Substitutions in an antibody Fv against a DUF551 protein

The target is a DUF551 domain-containing protein from Xenorhabdus.

Target sequence: MDWIKCSDRLPDIYADILFVRNGCNDVHTGYLSDILDVFYSYSDDGLFDIECITHWMELPEPPTGE

Starting antibody Fv: VH: QVQLVQSGAEVKKPGASVKVSCKAFGYTYTNYAIHWVRQAPGQGLEWVGWITPSNGNTNYAQKFQGRVTMTRDTSISTAYMELSRLRSDDTAVYYCARNRGYDVPDFIWGQGTMVTVSS VL: DIQMTQSPSSVSASVGDRVTIACRASESVYYLLNWYQQRPGKAPQLLIYAASSLQSGVPSRFSGSGSGTDFTLTINSLQPEDFATYYCQQHYGKQLTFGGGTKLEIK

Backbone model:
């Protein structure tokens, strides 16, 4: 799995993803809204302007086995 | 040139289902969600839900969960909303709408489809 | 779902009046609040987005304020073309909801 630069390609609207903010190593789970240019973070229950987000990736598959 | 065109008016009896179509022209269909909003005569706007054409994911307003199904056919740039177990208070104009783009916080609206539910 | 409560449900006013319309959310929607104008037989048109930002082509007599749960739309110096129904709308999370609307009528 590779991080995708937002400058290269934005995620699908409403797709659940991982994303990171400029200048931070914190990884958020959330999605890109189709209105008002914001990412919503489930992790922080908060909003980030699209300009603050640098990279995203698809959620990893859940582990298999037990 | 960008527009959403909906199917024609429907008259239904209580207990039936209705399926409304929304065809997109003049832009890339798969990039943005298609929202469905209804308005009963003389009443306010009510969001029904959305579908993301790229993957078919949906989200429905709690009021409609279990009665609404949204689908799409990307080969013909068309979204569908089906509402089942119709009752008289489902009588409304049903609109589809799409965000113009995330840089432009406005919707492009379809012309609306009148659905009348009467016994 | 987030409930949007709009008040008043209707208002009568004269040309030149100042009108204020309130919208309250059942939980914080931050600044993700829009205002729409709808004339009879027409689709809604966006006036204000992000609580206070004026959409292109909208007259400066319209203004919006608020954040979190409490929002207002103000029309200064009401004009004849402003008689319409006004809706607030939030897009917090993966859902939208609209206020019940405020019908603005000429006295």
């Amino acid at each position: 799995m590779d991080w995708i630069k937002c400058s290269d390609r934005l995620p699908d609207i409403y797709a659940d993803i991982l994303f990171v903010r400029n200048g931070c190593n914190d990884v958020h789970t959330g999605y890109l809204s189709d209105i008002l240019d914001v990412f919503y973070s489930y992790s922080d229950d908060g909003l980030f302007d699209i300009e603050c987000i640098t990279h995203w990736m698809e959620l990893p598959e859940p582990p298999t086995g037990e | 040139q960008v527009q959403l065109v909906q199917s024609g008016a429907e008259v239904k009896k209580p207990g039936a289902s209705v399926k409304v179509s929304c065809k997109a022209f003049g832009y890339t269909y798969t990039n943005y969600a298609i929202h469905w909003v209804r308005q009963a005569p003389g009443q306010g706007l009510e969001w029904v839900g959305w579908i993301t054409p790229s993957n078919g994911n949906t989200n429905y307003a709690q009021k409609f969960q279990g009665r609404v199904t949204m689908t799409r056919d990307t080969s013909i740039s068309t979204a569908y909303m089906e509402l089942s177990r119709l009752r008289s208070d489902d009588t409304a104009v049903y609109y589809c709408a799409r965000n113009r783009g995330y840089d432009v916080p406005d919707f492009i609206w379809g012309q609306g489809t009148m659905v009348t539910v009467s016994s | 779902d987030i409930q949007m409560t709009q008040s008043p449900s209707s208002v009568s006013a004269s040309v030149g009046d100042r009108v204020t319309i309130a919208c309250r959310a059942s939980e914080s929607v931050y600044y993700l609040l829009n205002w729409y104008q709808q004339r009879p037989g027409k689709a809604p048109q966006l006036l204000i987005y992000a609580a206070s930002s004026l959409q292109s082509g909208v007259p400066s007599r319209f203004s919006g304020s608020g954040s979190g749960t409490d929002f207002t739309l103000t029309i200064n110096s009401l004009q004849p073309e402003d008689f319409a129904t006004y809706y607030c709308q939030q897009h917090y999370g993966k859902q939208l909801t609209f206020g019940g609307g405020t019908k603005l009528e000429i006295k």

All structures and effects on binding are computed rather than measured, so treat them as a model's plausible guesses.

Design 1 makes the substitutions H:Y102N, L:Y30L and L:Y31F (H: and L: mark the heavy and light chains, each numbered sequentially; target residues have no prefix). The starting Fv is the incumbent, the best design so far, but it has no reliable pose, so these tyrosines have no known partners. Predicted affinity decreases. The variant's placement is also uncertain, leaving the loss unexplained.

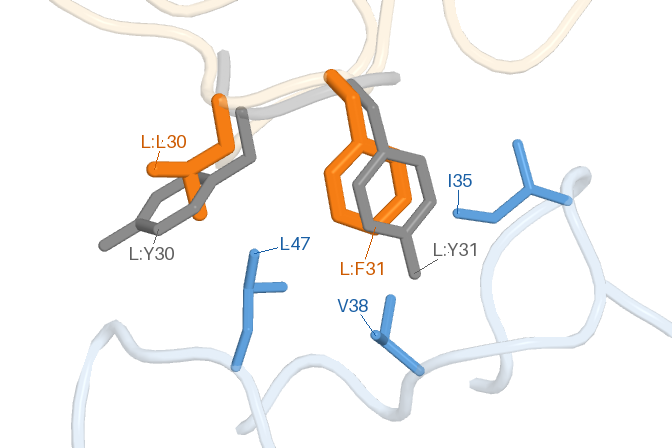
L:Y30L and L:Y31F are overlaid on the new pose, with old side chains gray, new ones orange and target Ile35, Val38 and Leu47 blue. In every panel, a dashed line is a polar contact in that particular model; the text goes by what most predictions agree on, which may be fewer bonds.

Design 2 combines H:H35R in CDR-H1 with L:Y30S in CDR-L1, again with no earlier contacts to consult. Predicted affinity is about the same, and the incumbent stays. Adding a long cation while trimming an aromatic side chain leaves the pose unresolved.

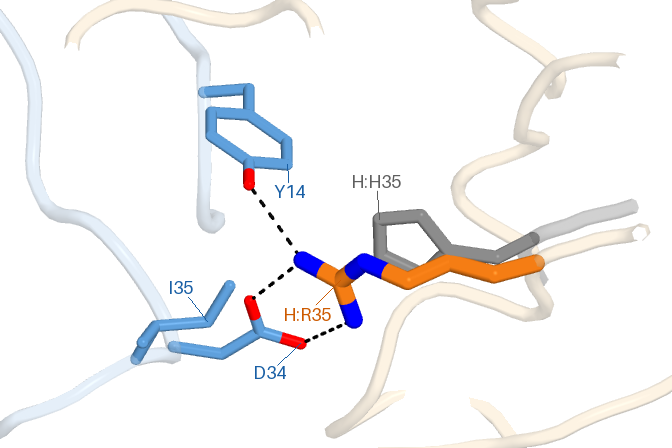
H:H35R is shown with target Tyr14, Asp34 and Ile35.

Design 3 enlarges a CDR-H1 alanine with H:A33F and replaces a polar CDR-L3 ring with L:H91M. The pair is predicted to weaken binding. Both add hydrophobic surface, but no dependable interface emerges.

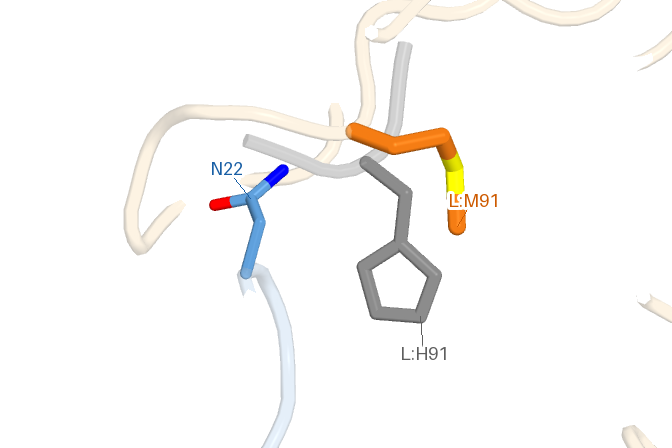
L:H91M is overlaid on the new pose beside target Asn22.

Design 4 exchanges aromatic residues in the CDR3 loops for small ones through H:Y102A, H:F107A and L:Y92S. Predicted affinity falls. Lost packing surface is a possible cause, though there is no trustworthy pose to check it against.

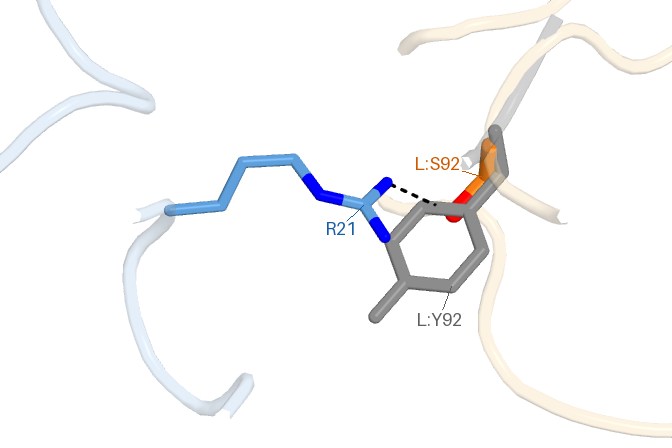
L:Y92S is overlaid on the new pose beside target Arg21.

Design 5 brings together H:T52R in CDR-H2, L:L33N in CDR-L1 and L:Y49W in the framework. These are predicted to weaken binding. With the docking still uncertain, contacts offer no explanation.

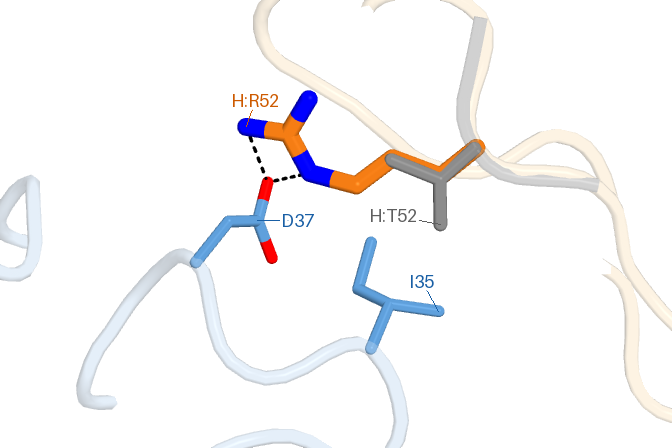
H:T52R is overlaid on the new pose near target Ile35 and Asp37.

Design 6 puts a large ring into CDR-H1 with H:N31W and removes a negative charge from CDR-H3 with H:D103H. Predicted affinity decreases, and the Fv still finds no definite site.

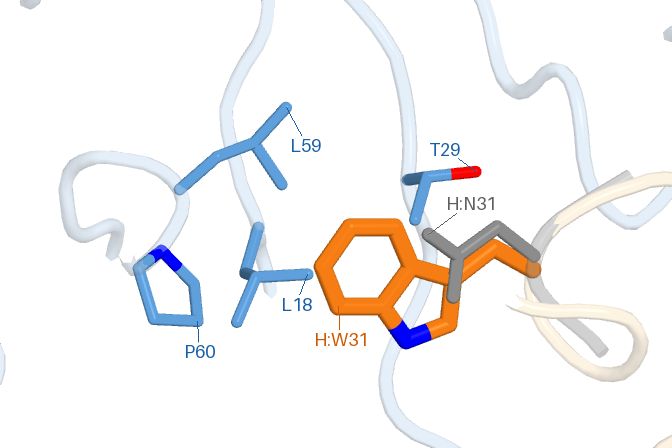
H:N31W is overlaid on the new pose near target Leu18, Thr29, Leu59 and Pro60.

Design 7 lengthens an acid with H:D103E and enlarges an aromatic with L:Y92W. Predicted binding is essentially unchanged, so the starting Fv remains the incumbent. These conservative substitutions do not settle the pose.

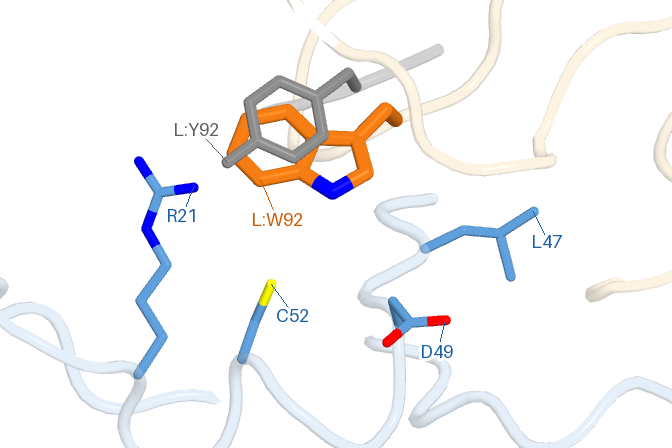
L:Y92W is overlaid on the new pose near target Arg21, Leu47, Asp49 and Cys52.

Design 8 makes H:D103K, H:V104T and L:Y92K, at CDR3 positions with no established partners. Predicted affinity increases, and this design becomes the incumbent. A defined pose appears, in which H:Lys103 forms a salt bridge with Glu51 in a target helix. L:Lys92 only grazes target Tyr31, and H:Thr104 has no consistent partner. Added positive charge probably suits this acidic target, although no single substitution can be credited.

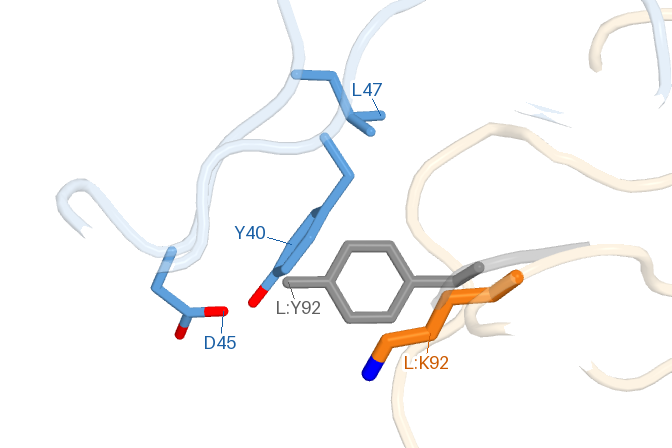
L:Y92K is shown with target Tyr40, Asp45 and Leu47.

Design 9 applies H:K103N, H:F107Y and L:K94M. In the incumbent, H:Lys103 pairs with Glu51 and H:Phe107 brushes Asp34. L:Lys94 forms a salt bridge with Asp16, hydrogen bonds to the Tyr14 backbone and lies against target Tyr14 and Tyr31. Predicted affinity drops sharply. The pose becomes uncertain again, plausibly because neutral side chains cannot replace the lysines' salt bridges.

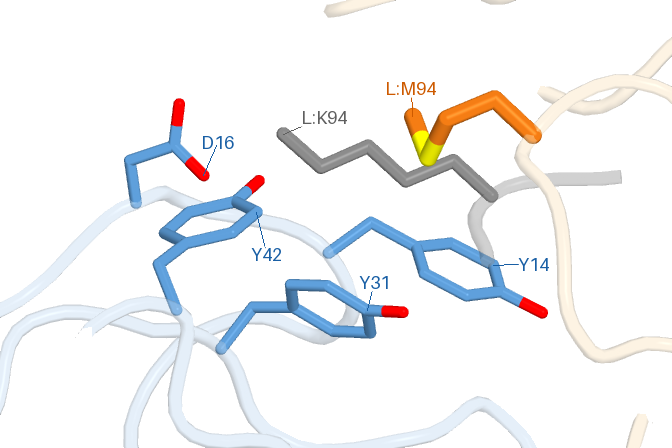
L:K94M is overlaid on the earlier pose near target Tyr14, Asp16, Tyr31 and Tyr42.

Design 10 pairs H:G101S with L:L96R, replacing residues that lightly touch Ile35 and Tyr14, respectively. The substitutions are predicted to weaken binding. No reliable pose survives, perhaps because the loop needs glycine's flexibility or arginine fits poorly. Extra positive charge is apparently not enough in itself.

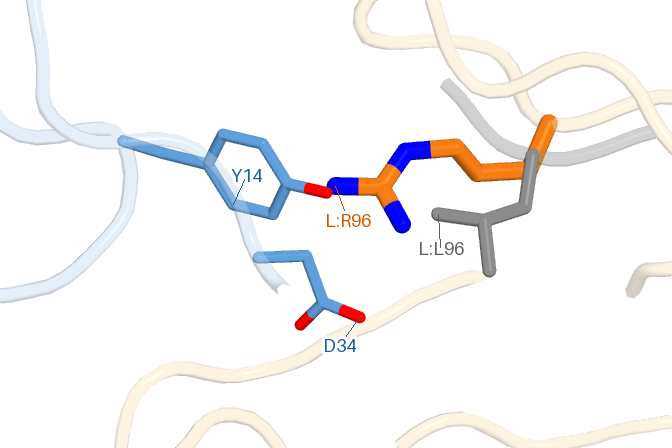
L:L96R is overlaid on the earlier pose near target Tyr14 and Asp34.

Design 11 makes H:Y102N and L:Y30L. H:Tyr102 rests against Leu36 and Ile50, while L:Tyr30 contacts Leu47 and hydrogen bonds to the side chain and backbone of Asp45. The pair is predicted to strengthen binding greatly and is carried forward. L:Leu30 now lies against the strand residues Tyr40, Asp45 and Leu47, while H:Asn102 has no steady partner. Elsewhere, H:Asn31 gains packing with Ile13, H:Tyr32 with Asp34 and L:His91 with Leu36, as H:His35 and H:Asn99 lose hydrogen bonds to the Asp34 side chain. Smaller residues may let the loops seat better. Both substitutions were also in design 1, so their value seems to depend on the background or on keeping L:Tyr31.

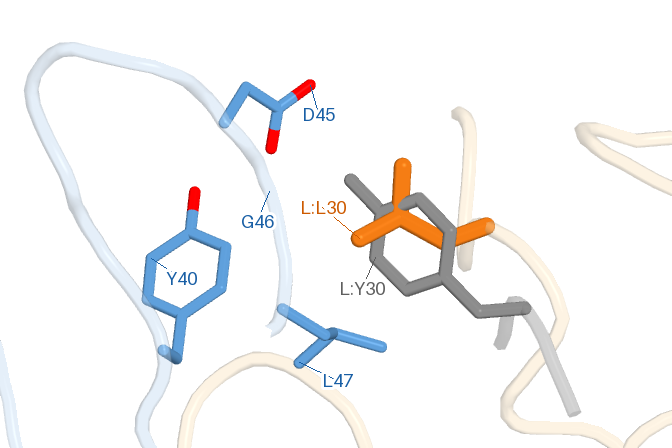
L:Y30L is shown with target Tyr40, Asp45, Gly46 and Leu47.

Design 12 introduces H:S54D, H:N55Q and L:L32Y. H:Ser54 skims Asp12, H:Asn55 hydrogen bonds to it, and L:Leu32 contacts Leu47. Predicted affinity decreases steeply. H:Asp54 places a negative charge near Asp12, and H:Gln55 touches that acid without the hydrogen bond. L:Tyr32 reaches Tyr40 and Leu47, but L:Leu30 loses both. Charge repulsion and crowding between neighbours are both likely contributors.

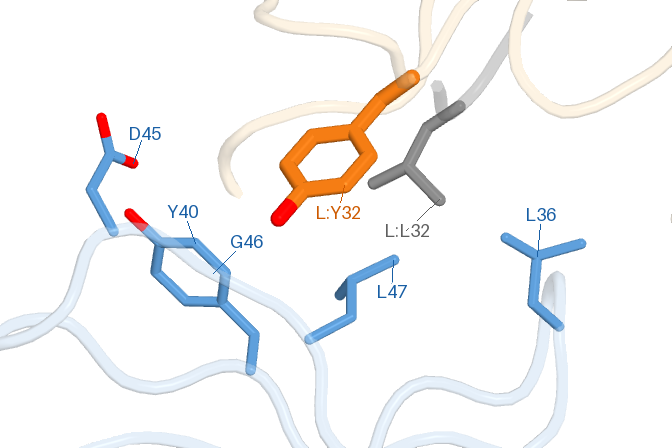
L:L32Y is shown with target Leu36, Tyr40, Asp45, Gly46 and Leu47.

Design 13 makes H:F107M and L:L96H, where both old residues have only marginal contact with Ile35. The result is predicted to weaken binding. L:His96 settles against Ile35, while H:Met107 makes no lasting contact. Losing the phenylalanine ring may disturb CDR-H3, but the contacts do not clearly explain the decline.

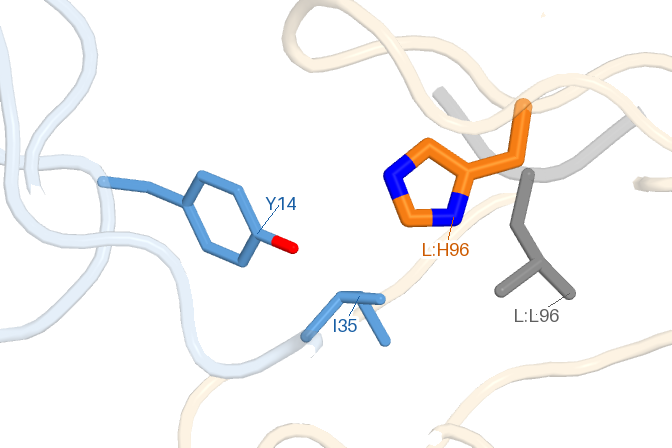
L:L96H is shown with target Tyr14 and Ile35.

Design 14 adds aromatic rings through H:T104W, L:L30W and L:G93Y. H:Thr104 grazes Leu36, L:Leu30 covers Tyr40, Asp45 and Leu47, and the L:Gly93 backbone hydrogen bonds to target Tyr31. Predicted affinity falls substantially. L:Trp30 gains a hydrogen bond to Asp45 but gives up Leu47, and H:Trp104 finds no stable partner. L:Tyr93 keeps the backbone bond and meets Tyr40, while L:Lys92 loses its packing there. The bulk probably displaces useful contacts even as it creates others.

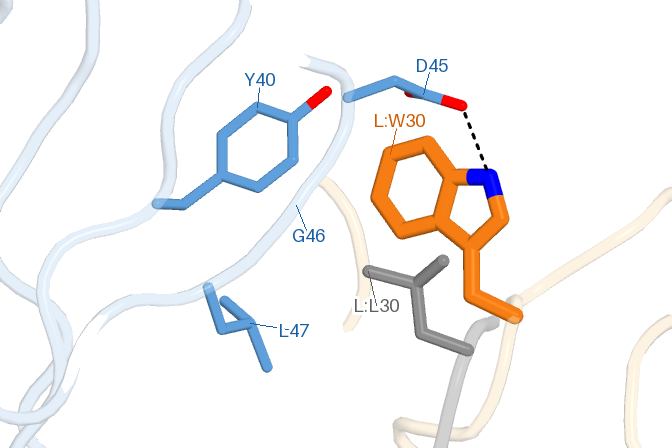
L:L30W is shown with target Tyr40, Asp45, Gly46 and Leu47.

Design 15 combines H:S54N, H:P105A and L:L30R. The serine sits at the edge of Asp12, the proline against Ile35 and the leucine on the patch around Leu47. Predicted affinity holds roughly level, and the incumbent stays. H:Asn54 still only skims Asp12, H:Ala105 contacts Leu36, and the heavy chain gains hydrogen bonds to Leu36 and Asp37. L:Arg30 retains Leu47 and bonds to the Asp45 backbone, so its long aliphatic stem may partly stand in for leucine.

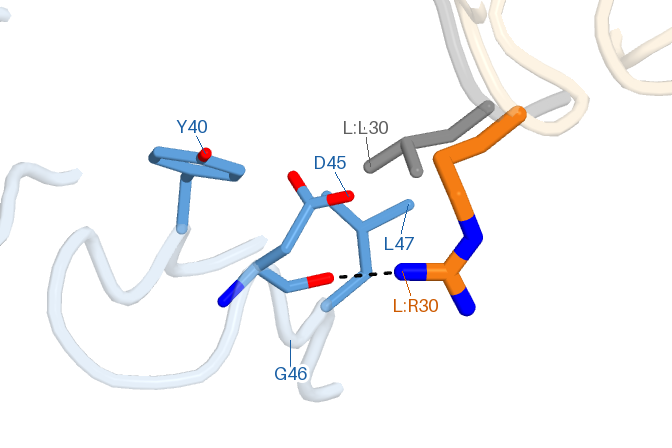
L:L30R is shown with target Tyr40, Asp45, Gly46 and Leu47.

Design 16 makes H:N31R, H:K103E and L:K92R. H:Asn31 hydrogen bonds to the backbone of Pro11 and Ile13, H:Lys103 pairs with Glu51, and L:Lys92 by now pairs with Asp45 while leaning on Tyr40. Together the substitutions are predicted to weaken binding. L:Arg92 preserves its salt bridge, and H:Arg31 trades the backbone bonds for a salt bridge with Asp37, but H:Glu103 disengages. The new ion pair probably fails to repay what the heavy chain loses.

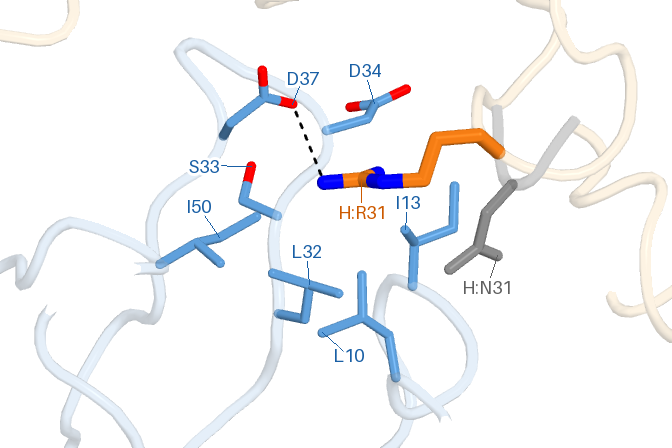
H:N31R is shown with target residues including Ile13, Asp34 and Asp37.

Design 17 introduces H:Y32M, H:T104L and L:K94F. H:Tyr32 contacts Asp34, H:Thr104 brushes Leu36, and L:Lys94 engages target Tyr14, Asp16 and Tyr31. Predicted affinity decreases greatly, and the Fv can no longer be placed reliably. Phenylalanine's side chain supplies neither a charge nor a hydrogen bond donor. The parallel with design 9 suggests that L:Lys94 is an anchor, though neither design changes it alone.

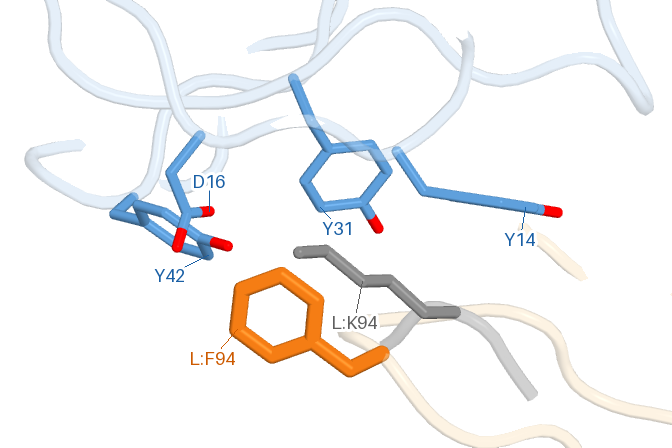
L:K94F is shown with target Tyr14, Asp16, Tyr31 and Tyr42.

Design 18 makes H:W50M, H:P53F and L:L96H. H:Trp50 lies against Tyr14, H:Pro53 has no regular partner, and L:Leu96 just reaches Ile35. The set is predicted to strengthen binding and becomes the incumbent. H:Met50 and L:His96 both meet Tyr14, while H:Phe53 makes no steady contact. H:Ser54 gains a hydrogen bond to Asp12, and H:Asn31 and H:Asn55 close in on that residue, although H:Tyr32 loses its packing with Asp34 and H:Pro105 with Ile35. Since L:L96H also appears in design 13, its effect may depend on its companions; the slimmer methionine could give it room beside Tyr14.

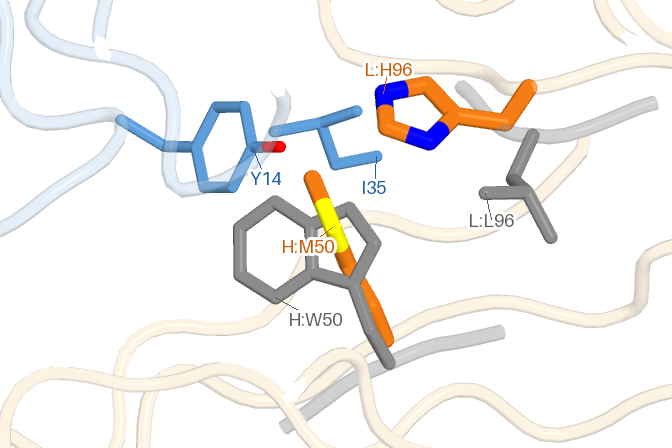
H:W50M and L:L96H are shown with target Tyr14 and Ile35.

Design 18 is the best overall, with a confidently modelled interface and far higher predicted affinity than the start. It carries H:W50M, H:P53F, H:Y102N, H:D103K, H:V104T, L:Y30L, L:Y92K and L:L96H.

Its sequence: VH: QVQLVQSGAEVKKPGASVKVSCKAFGYTYTNYAIHWVRQAPGQGLEWVGMITFSNGNTNYAQKFQGRVTMTRDTSISTAYMELSRLRSDDTAVYYCARNRGNKTPDFIWGQGTMVTVSS VL: DIQMTQSPSSVSASVGDRVTIACRASESVLYLLNWYQQRPGKAPQLLIYAASSLQSGVPSRFSGSGSGTDFTLTINSLQPEDFATYYCQQHKGKQHTFGGGTKLEIK

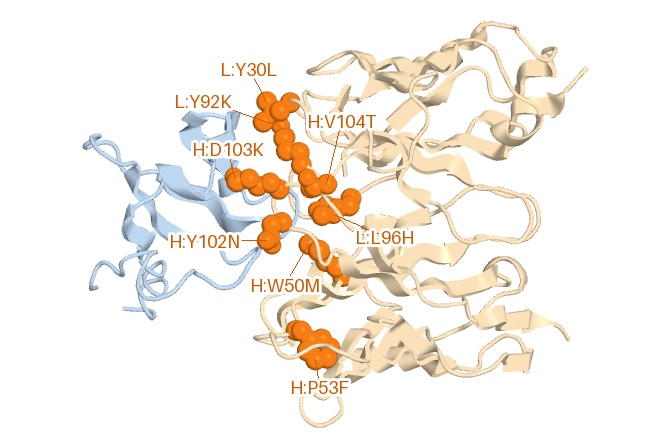
The whole complex shows the target in pale blue, the Fv in pale orange and the substituted side chains as orange spheres.

Against this target, the predictions favor positive side chains placed opposite particular acids: L:Lys94 at Asp16, H:Lys103 at Glu51 and L:Lys92 at Asp45. Lysine seems especially suited to L:94, where it also lies along target Tyr14 and Tyr31. Near Asp12 they favor small, neutral hydrogen bonders, with H:Ser54 and H:Asn55 engaging the acid and H:Asn31 the neighbouring backbone.

They also favor well-fitted packing over the target's hydrophobic residues. L:Leu30, L:Tyr31 and L:Leu32 cover Leu47, while H:Met50 and L:His96 share Tyr14. The loop bearing Ile35 and Leu36 is held by H:Pro105, H:Phe107, L:Tyr49 and L:His91, with a backbone hydrogen bond from H:Asn102.

The predictions argue against removing the lysines at L:94 and H:103, placing acids opposite Asp12 or Glu51, and crowding Tyr40 with large rings at L:30, L:32 or L:93. Because every substitution is tested in company, these preferences are inferences from combinations.